The target is the TrpR-like protein YerC/YecD.

Target sequence: MNSKLKDAHMDELFEGVLSLTSVEECYNFFEDLCTITELRAMAQRFQVAKMLDEGQIYSDIVKETGASTATISRVNKCLIYGTDGYRMVLDRAKGKA

Starting minibinder sequence: SNDMKILKKLLKKLVEKIVKKYGGNLENLKMMLMFDDAKEVIYDLVKKYYDEDDEDGKEMKKLLKKLSEKEVKKVVKEVFKELLQ

Co-folded model of the target and the binder:
């Protein structure tokens, strides 16, 4: 793995995230760590990724999420040629169903 | 014009590779390429979907250096016009 964010402190943060075992624990941790605005922006991008993966068109994604076309395009780039992080999580969610 | 015709053929092949691997909506691929810097996006797609020694990938990189952003976007429009018919 060759992330440009790679360092020991970032690893410590992600190990903390891996220790979470419920949605409730995620709310508690991320509400302490993030501002509400930061967390809502992250949730919006994830919803955009889910809708793109489902094949929904940009105009419907704008209506549903309020995300800008710029945001949708950036998320789509990540899905198609990023680090496969969105793809990995979305595929696991489908496998659980 | 000949460079644009070659890019059109190669870009169709690239789009087909993307659809085979991920599926997805062709209109969304078009929007992604048309909204931002098309040359940069296509270059990144070539790096993702072609091996370094792939002749189609090499030719696409060469054409992207020769053609303007406007010319590349024209090719993108033509490719998706044909694919979405």
């Amino acid at each position: 793995m060759n992330s440009k964010l790679k360092d020991a402190h970032m690893d410590e943060l992600f190990e903390g995230v891996l220790s979470l075992t419920s949605v409730e624990e995620c709310y508690n941790f991320f509400e302490d760590l993030c501002t509400i605005t930061e967390l809502r922006a992250m949730a919006q991008r994830f919803q955009v990724a889910k809708m793109l993966d489902e094949g929904q068109i940009y105009s419907d994604i704008v209506k549903e999420t309020g995300a800008s076309t710029a945001t949708i395009s950036r998320v789509n780039k990540c899905l198609i040629y990023g680090t496969d992080g969105y793809r990995m999580v979305l595929d696991r969610a489908k496998g659980k169903a | 014009s000949n460079d644009m015709k070659i890019l059109k053929k190669l870009l169709k092949k690239l789009v087909e590779k993307i659809v085979k691997k991920y599926g997805g909506n062709l209109e969304n691929l078009k929007m992604m390429l048309m909204f931002d810097d098309a040359k940069e996006v296509i270059y990144d797609l070539v790096k993702k979907y072609y091996d370094e020694d792939d002749e189609d990938g090499k030719e696409m990189k060469k054409l992207l250096k020769k053609l303007s952003e406007k010319e590349v976007k024209k090719v993108v429009k033509e490719v998706f016009k044909e694919l979405l018919q």

All structures and binding effects described here, however plausible, are computed predictions rather than measurements.

The first mutant of the binder is Asn28Gln+Asp36Ile, both in helix 2. In the starting design, the initial incumbent, Asn28 hydrogen-bonds to the backbone of target Gln56 and Tyr58 and rests against Tyr58, while its own backbone bonds to target Asn76. Asp36 forms a salt bridge with target Lys77. Predicted affinity decreases, and the starting design stays. The mutant cannot be placed reliably on the target, so its contacts are unknown. A longer amide may overshoot its backbone partners, and isoleucine cannot pair with lysine, but the two effects cannot be separated.

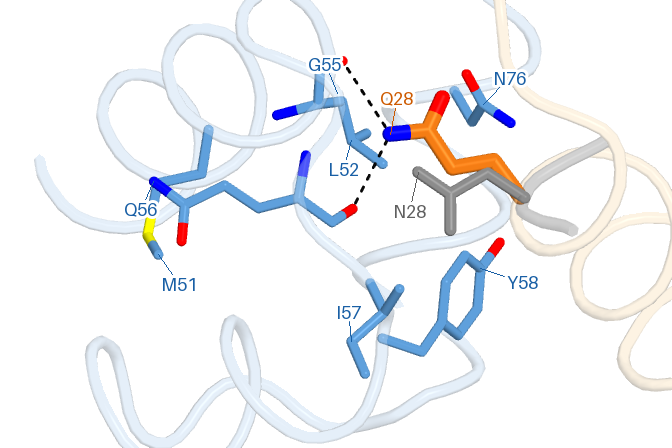
Asn28Gln, with the old side chain in gray, the new one in orange and target residues, including Gln56, Tyr58 and Asn76, in blue. The close-ups each come from a single predicted structure, whose polar contacts are dashed; the discussion ignores those that don't recur across predictions.

Met32Gln+Leu45Val alters helices 2 and 3 of the binder. Met32 lies against target Asn76, Lys77 and Tyr81, and Leu45 also meets Tyr81. The pair is predicted to weaken binding greatly and is dropped. No dependable bound structure emerges. Making one side chain polar and the other shorter probably strips hydrophobic cover from the area around Tyr81.

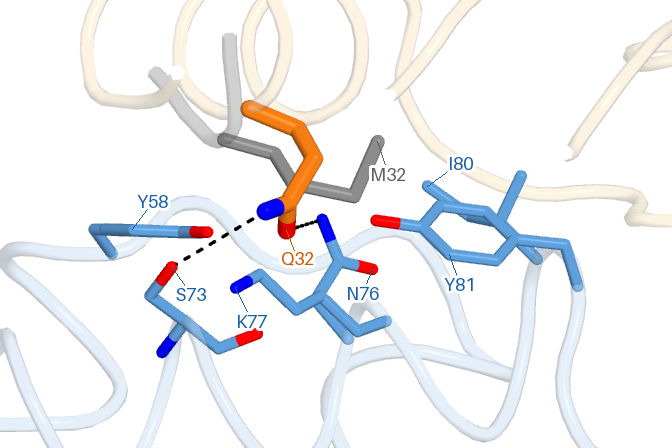
Met32Gln, shown with target Asn76, Lys77, Ile80 and Tyr81.

Asn28Gly removes the binder side chain that reaches the backbone of target Gln56 and Tyr58. Predicted affinity decreases sharply, leaving the incumbent in place. The binding mode becomes uncertain, but this time the loss belongs to position 28 alone. The asparagine amide likely acts as an anchor, and the flexibility of glycine may also loosen helix 2.

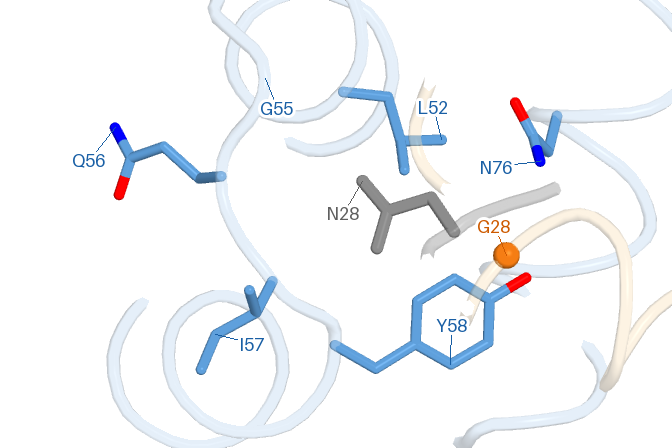
Asn28Gly beside target Gly55, Gln56, Ile57 and Tyr58.

Phe35Met replaces a ring in binder helix 2 that sits against target Thr69 and Ala70. Predicted affinity is essentially unchanged, so the mutation is not adopted. Methionine only grazes target Thr69, Ala70 and Ser73, and the backbone of binder Asn28 loses its bond to target Asn76. The ring appears dispensable, though its replacement brings no benefit here.

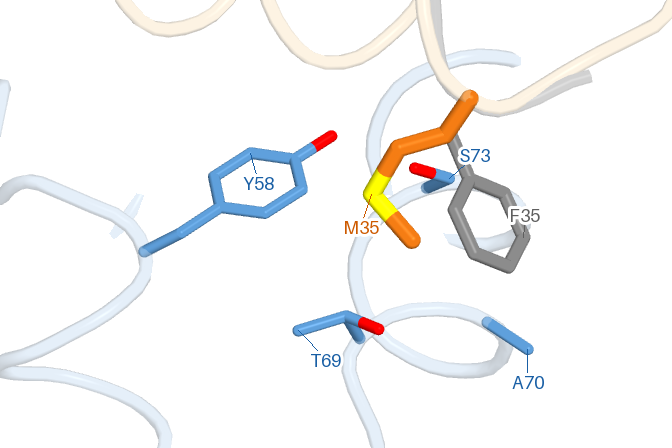
Phe35Met near target Thr69, Ala70 and Ser73.

Met31Leu+Met32Phe exchanges neighboring methionines in binder helix 2. Met31 leans on target Tyr58, and Met32 on target Asn76, Lys77 and Tyr81. A large decrease in predicted affinity follows, and both methionines stay. With no trustworthy model of the complex, the cause is a guess: branched leucine or bulky phenylalanine may fail to fit where a flexible chain does.

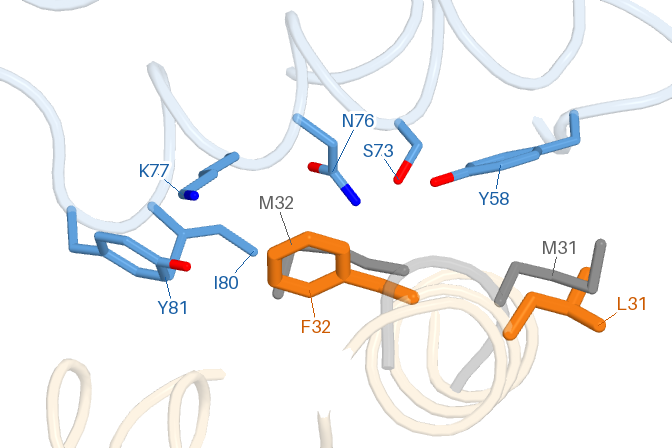
Met31Leu+Met32Phe among target Tyr58, Asn76, Lys77, Ile80 and Tyr81.

In Val41Asp+Asp44Asn, both mutations fall on residues of binder helix 3 that touch target Tyr81. Predicted affinity increases, and this mutant becomes the incumbent. Asp41 contacts target Lys77 and Tyr81, making a salt bridge with the lysine and a hydrogen bond with the tyrosine, while Asn44 remains against Tyr81. The backbone bond from binder Asn28 to target Asn76 is lost. A carboxylate can satisfy polar groups that valine cannot, which plausibly explains the gain. Neutralizing position 44 may also avoid repulsion a helical turn away, so neither mutation can take sole credit.

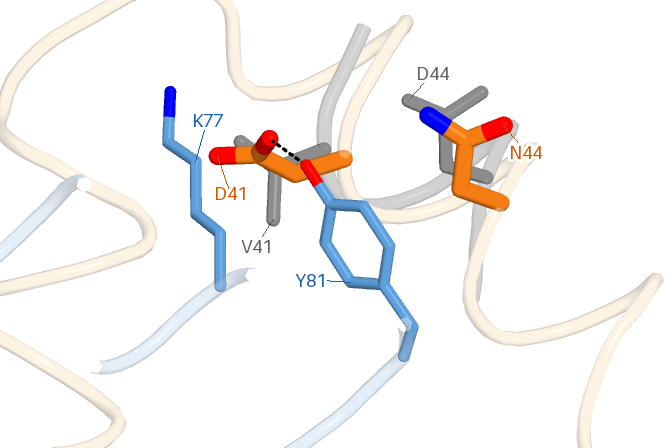
Val41Asp+Asp44Asn with target Lys77 and Tyr81.

Phe35Met is now made in the new incumbent, where binder Phe35 contacts target Thr69, Ala70 and Ser73. The mutation is predicted to strengthen binding and is carried forward. Met35 settles against Thr69 and Ser73, which it only brushed in the starting background. The helix 3 mutations may have shifted how the binder sits, letting a flexible chain fit this patch of small residues. A mutation that is neutral in one background can thus help in another.

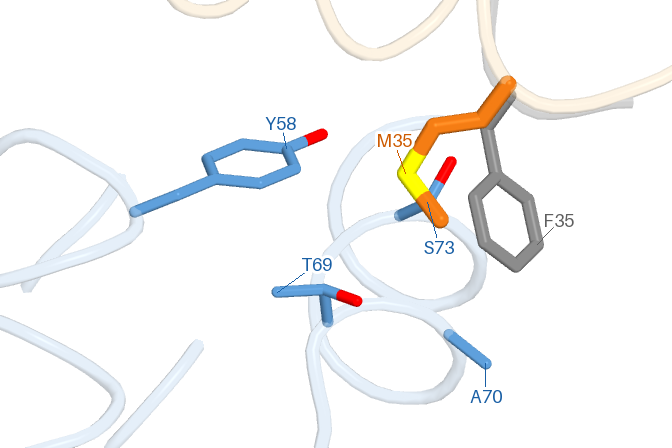
Phe35Met alongside target Tyr58, Thr69, Ala70 and Ser73.

Met35Tyr puts an aromatic ring in place of the binder methionine lying on target Thr69 and Ser73. Predicted affinity decreases, and Met35 is retained. Tyrosine touches target Ala70 and Ser73 but gives up Thr69. Since phenylalanine also trails methionine in this background despite reaching Thr69, a rigid ring may simply follow the surface less well.

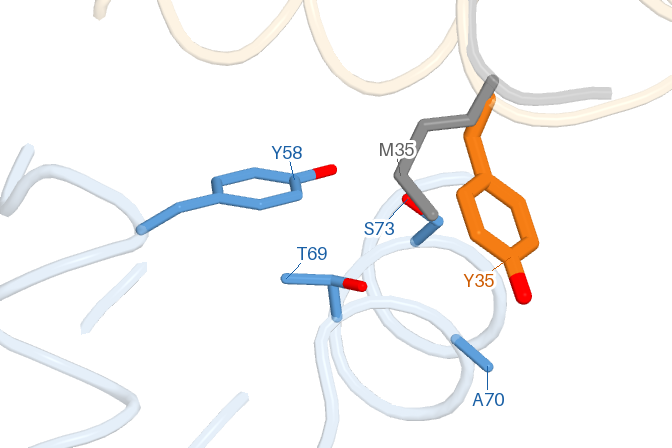
Met35Tyr next to target Thr69, Ala70 and Ser73.

Met32Leu changes a binder residue that now rests on target Asn76, Lys77 and Ile80. There is no appreciable change in predicted affinity, and the incumbent keeps methionine. Leucine reaches the same residues, and the backbone bond from binder Asn28 to target Asn76 returns without evident benefit. Position 32 seems to accept an aliphatic side chain of similar size.

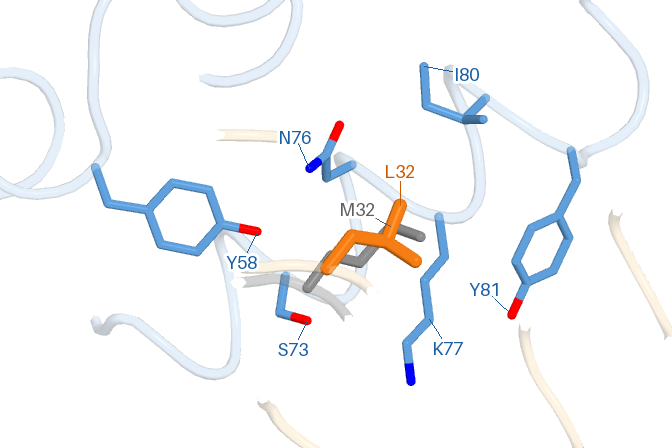
Met32Leu, shown with target Asn76, Lys77 and Ile80.

Met35Ile introduces a branched side chain where the binder's methionine meets target Thr69 and Ser73. This is predicted to weaken binding, and the mutant is set aside. Isoleucine keeps both partners and adds target Tyr58, so the contacts do not explain the loss. Branching close to the backbone may make for a more strained fit.

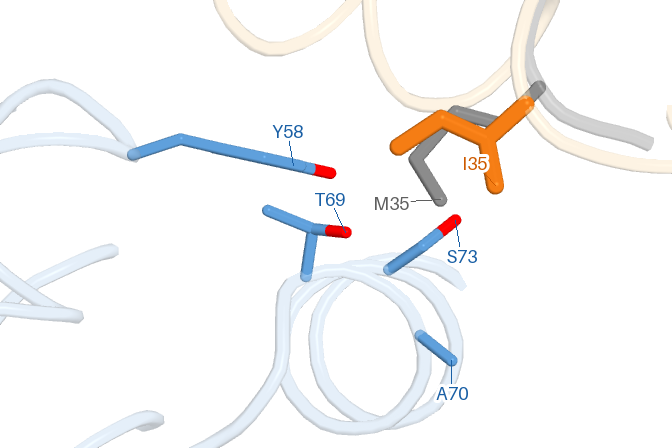
Met35Ile near target Tyr58, Thr69 and Ser73.

Asn25Ser+Asp36Glu combines a loop mutation with one in helix 2. Binder Asn25 touches target Gly55 and hydrogen-bonds to its backbone, while binder Asp36 pairs with target Lys77. Predicted affinity decreases, and neither mutation is kept. Ser25 still touches Gly55 but lacks the hydrogen bond, whereas Glu36 preserves the salt bridge. The shorter reach of serine is a likely cause, although a cost from the more flexible glutamate cannot be excluded.

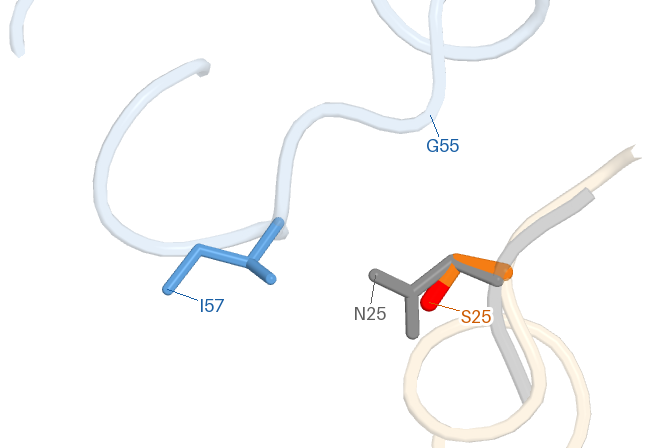
Asn25Ser beside target Gly55 and Ile57.

Lys48Phe replaces a lysine in binder helix 3 that lies along target Tyr81, hydrogen-bonds to the backbone of target Gly82 and forms a salt bridge with target Asp84. The mutation is predicted to weaken binding substantially and is discarded. Phenylalanine retains only the Tyr81 contact. Elsewhere, binder Met35 slips off target Ser73, and binder Asp41 loses its close packing with Tyr81. The target loop holding Gly82 and Asp84 apparently favors a positively charged hydrogen-bond donor.

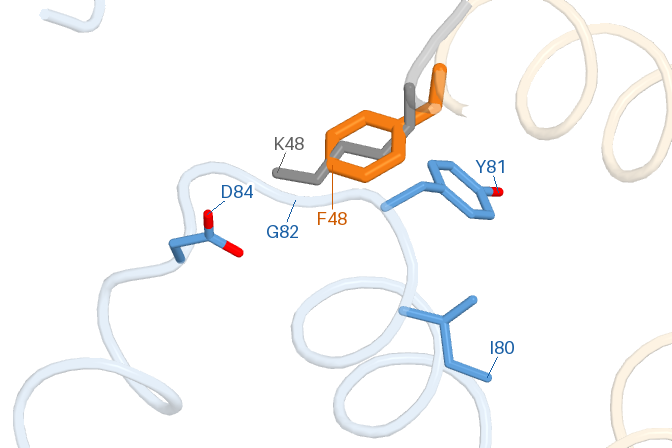
Lys48Phe with target Tyr81, Gly82 and Asp84.

Ile18Leu+Asp36Gln involves binder Ile18, in helix 1 and just within reach of target Ile80, and binder Asp36, a salt-bridge partner of target Lys77. Predicted affinity decreases steeply, so the incumbent stands. Leu18 has no persistent contact with the target, Gln36 makes only a hydrogen bond to Lys77, and binder Met35 leaves target Ser73. Losing the negative charge beside Lys77 probably matters, but the mutation at position 18 may contribute too.

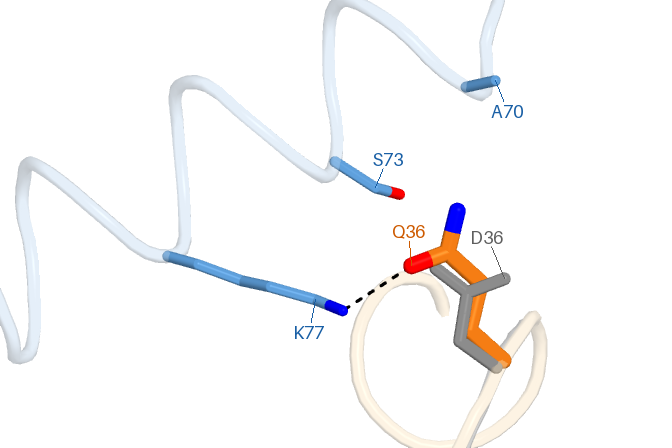
Asp36Gln near target Ala70, Ser73 and Lys77.

Lys48Arg swaps one basic side chain for another where the binder engages target Tyr81, Gly82 and Asp84. The result is a decrease in predicted affinity, and lysine stays. Arginine reproduces the packing, the hydrogen bond and the salt bridge, so the local contacts do not account for the loss, although binder Met35 again parts from target Ser73. The larger guanidinium group may nudge the binder out of position, while its charge probably explains why it costs less than phenylalanine.

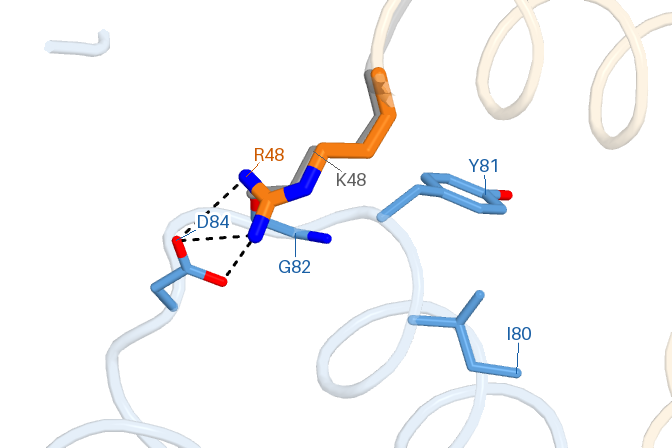
Lys48Arg alongside target Tyr81, Gly82 and Asp84.

Tyr49Val changes a residue in binder helix 3 that hydrogen-bonds to the backbone of target Ile80. Binding is predicted to weaken greatly, and the mutant is not pursued. Valine makes no lasting contact with the target, and binder Lys48 loses its bond to target Gly82. The long, hydroxyl-tipped tyrosine likely both secures this end of the target helix and helps position the neighboring lysine.

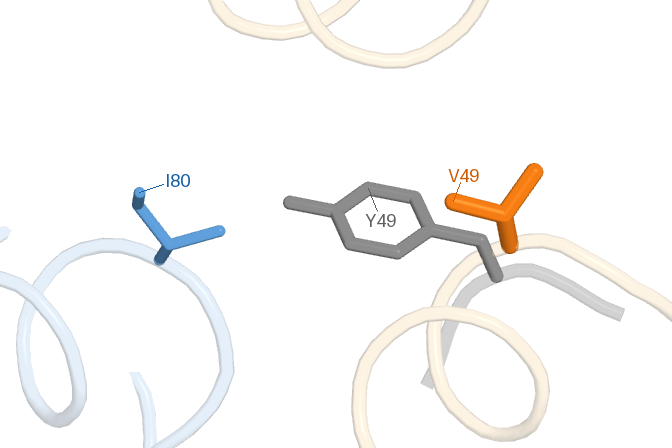
Tyr49Val, shown with target Ile80.

Leu45Met places an unbranched side chain in binder helix 3, where leucine contacts target Tyr81. Predicted affinity increases, making this mutant the incumbent. Met45 spans target Ile80 and Tyr81, and binder Ile18 now sits firmly against Ile80. The extra reach of methionine seems to complete a hydrophobic cluster around that target residue.

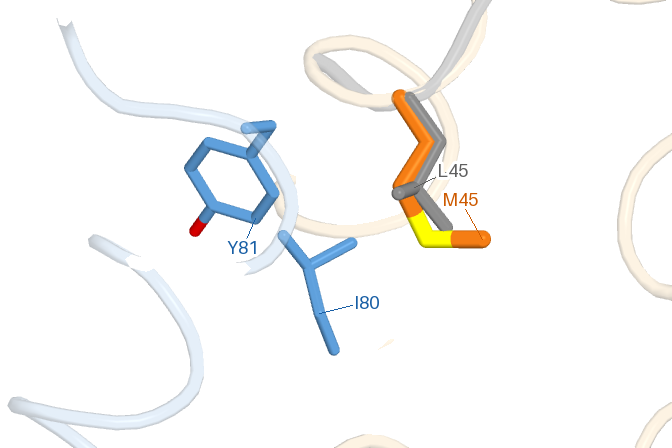
Leu45Met beside target Ile80 and Tyr81.

The best design overall is this last incumbent, Phe35Met+Val41Asp+Asp44Asn+Leu45Met. Its predicted affinity is far higher than that of the starting design, and its interface is modelled with confidence.

Final sequence: SNDMKILKKLLKKLVEKIVKKYGGNLENLKMMLMMDDAKEDIYNMVKKYYDEDDEDGKEMKKLLKKLSEKEVKKVVKEVFKELLQ

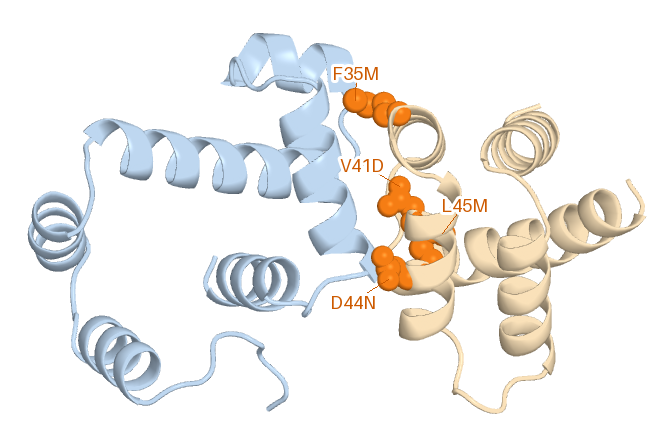
The whole final complex, with the target in pale blue, the binder in pale orange and the side chains that differ from the start as orange spheres.

The predictions favor a binder that surrounds target Ile80 and Tyr81 with nonpolar surface and satisfies the charges nearby. Binder Ile18, Tyr22, Met32, Met45 and Tyr49 gather around Ile80, with methionine preferred over leucine at position 45 and either acceptable at 32. Target Lys77 is best served by binder Asp36 and Asp41, the latter introduced together with Asn44 beside target Tyr81. Facing target Gly82 and Asp84, binder position 48 does best with lysine. Against target Thr69 and Ser73, position 35 favors a flexible methionine once Asp41 and Asn44 are present.

The predictions also favor side chains that can hydrogen-bond to the target's backbone: binder Asn28 to Gln56 and Tyr58, binder Tyr49 to Ile80 and, less certainly, binder Asn25 to Gly55. Changes to avoid in the binder are truncating Asn28 or Tyr49, replacing Lys48 with phenylalanine or even arginine, and putting a ring or isoleucine at 35. Removing the charge at 36 and placing a polar or aromatic residue at 32 also look unfavorable, though that evidence comes only from double mutants.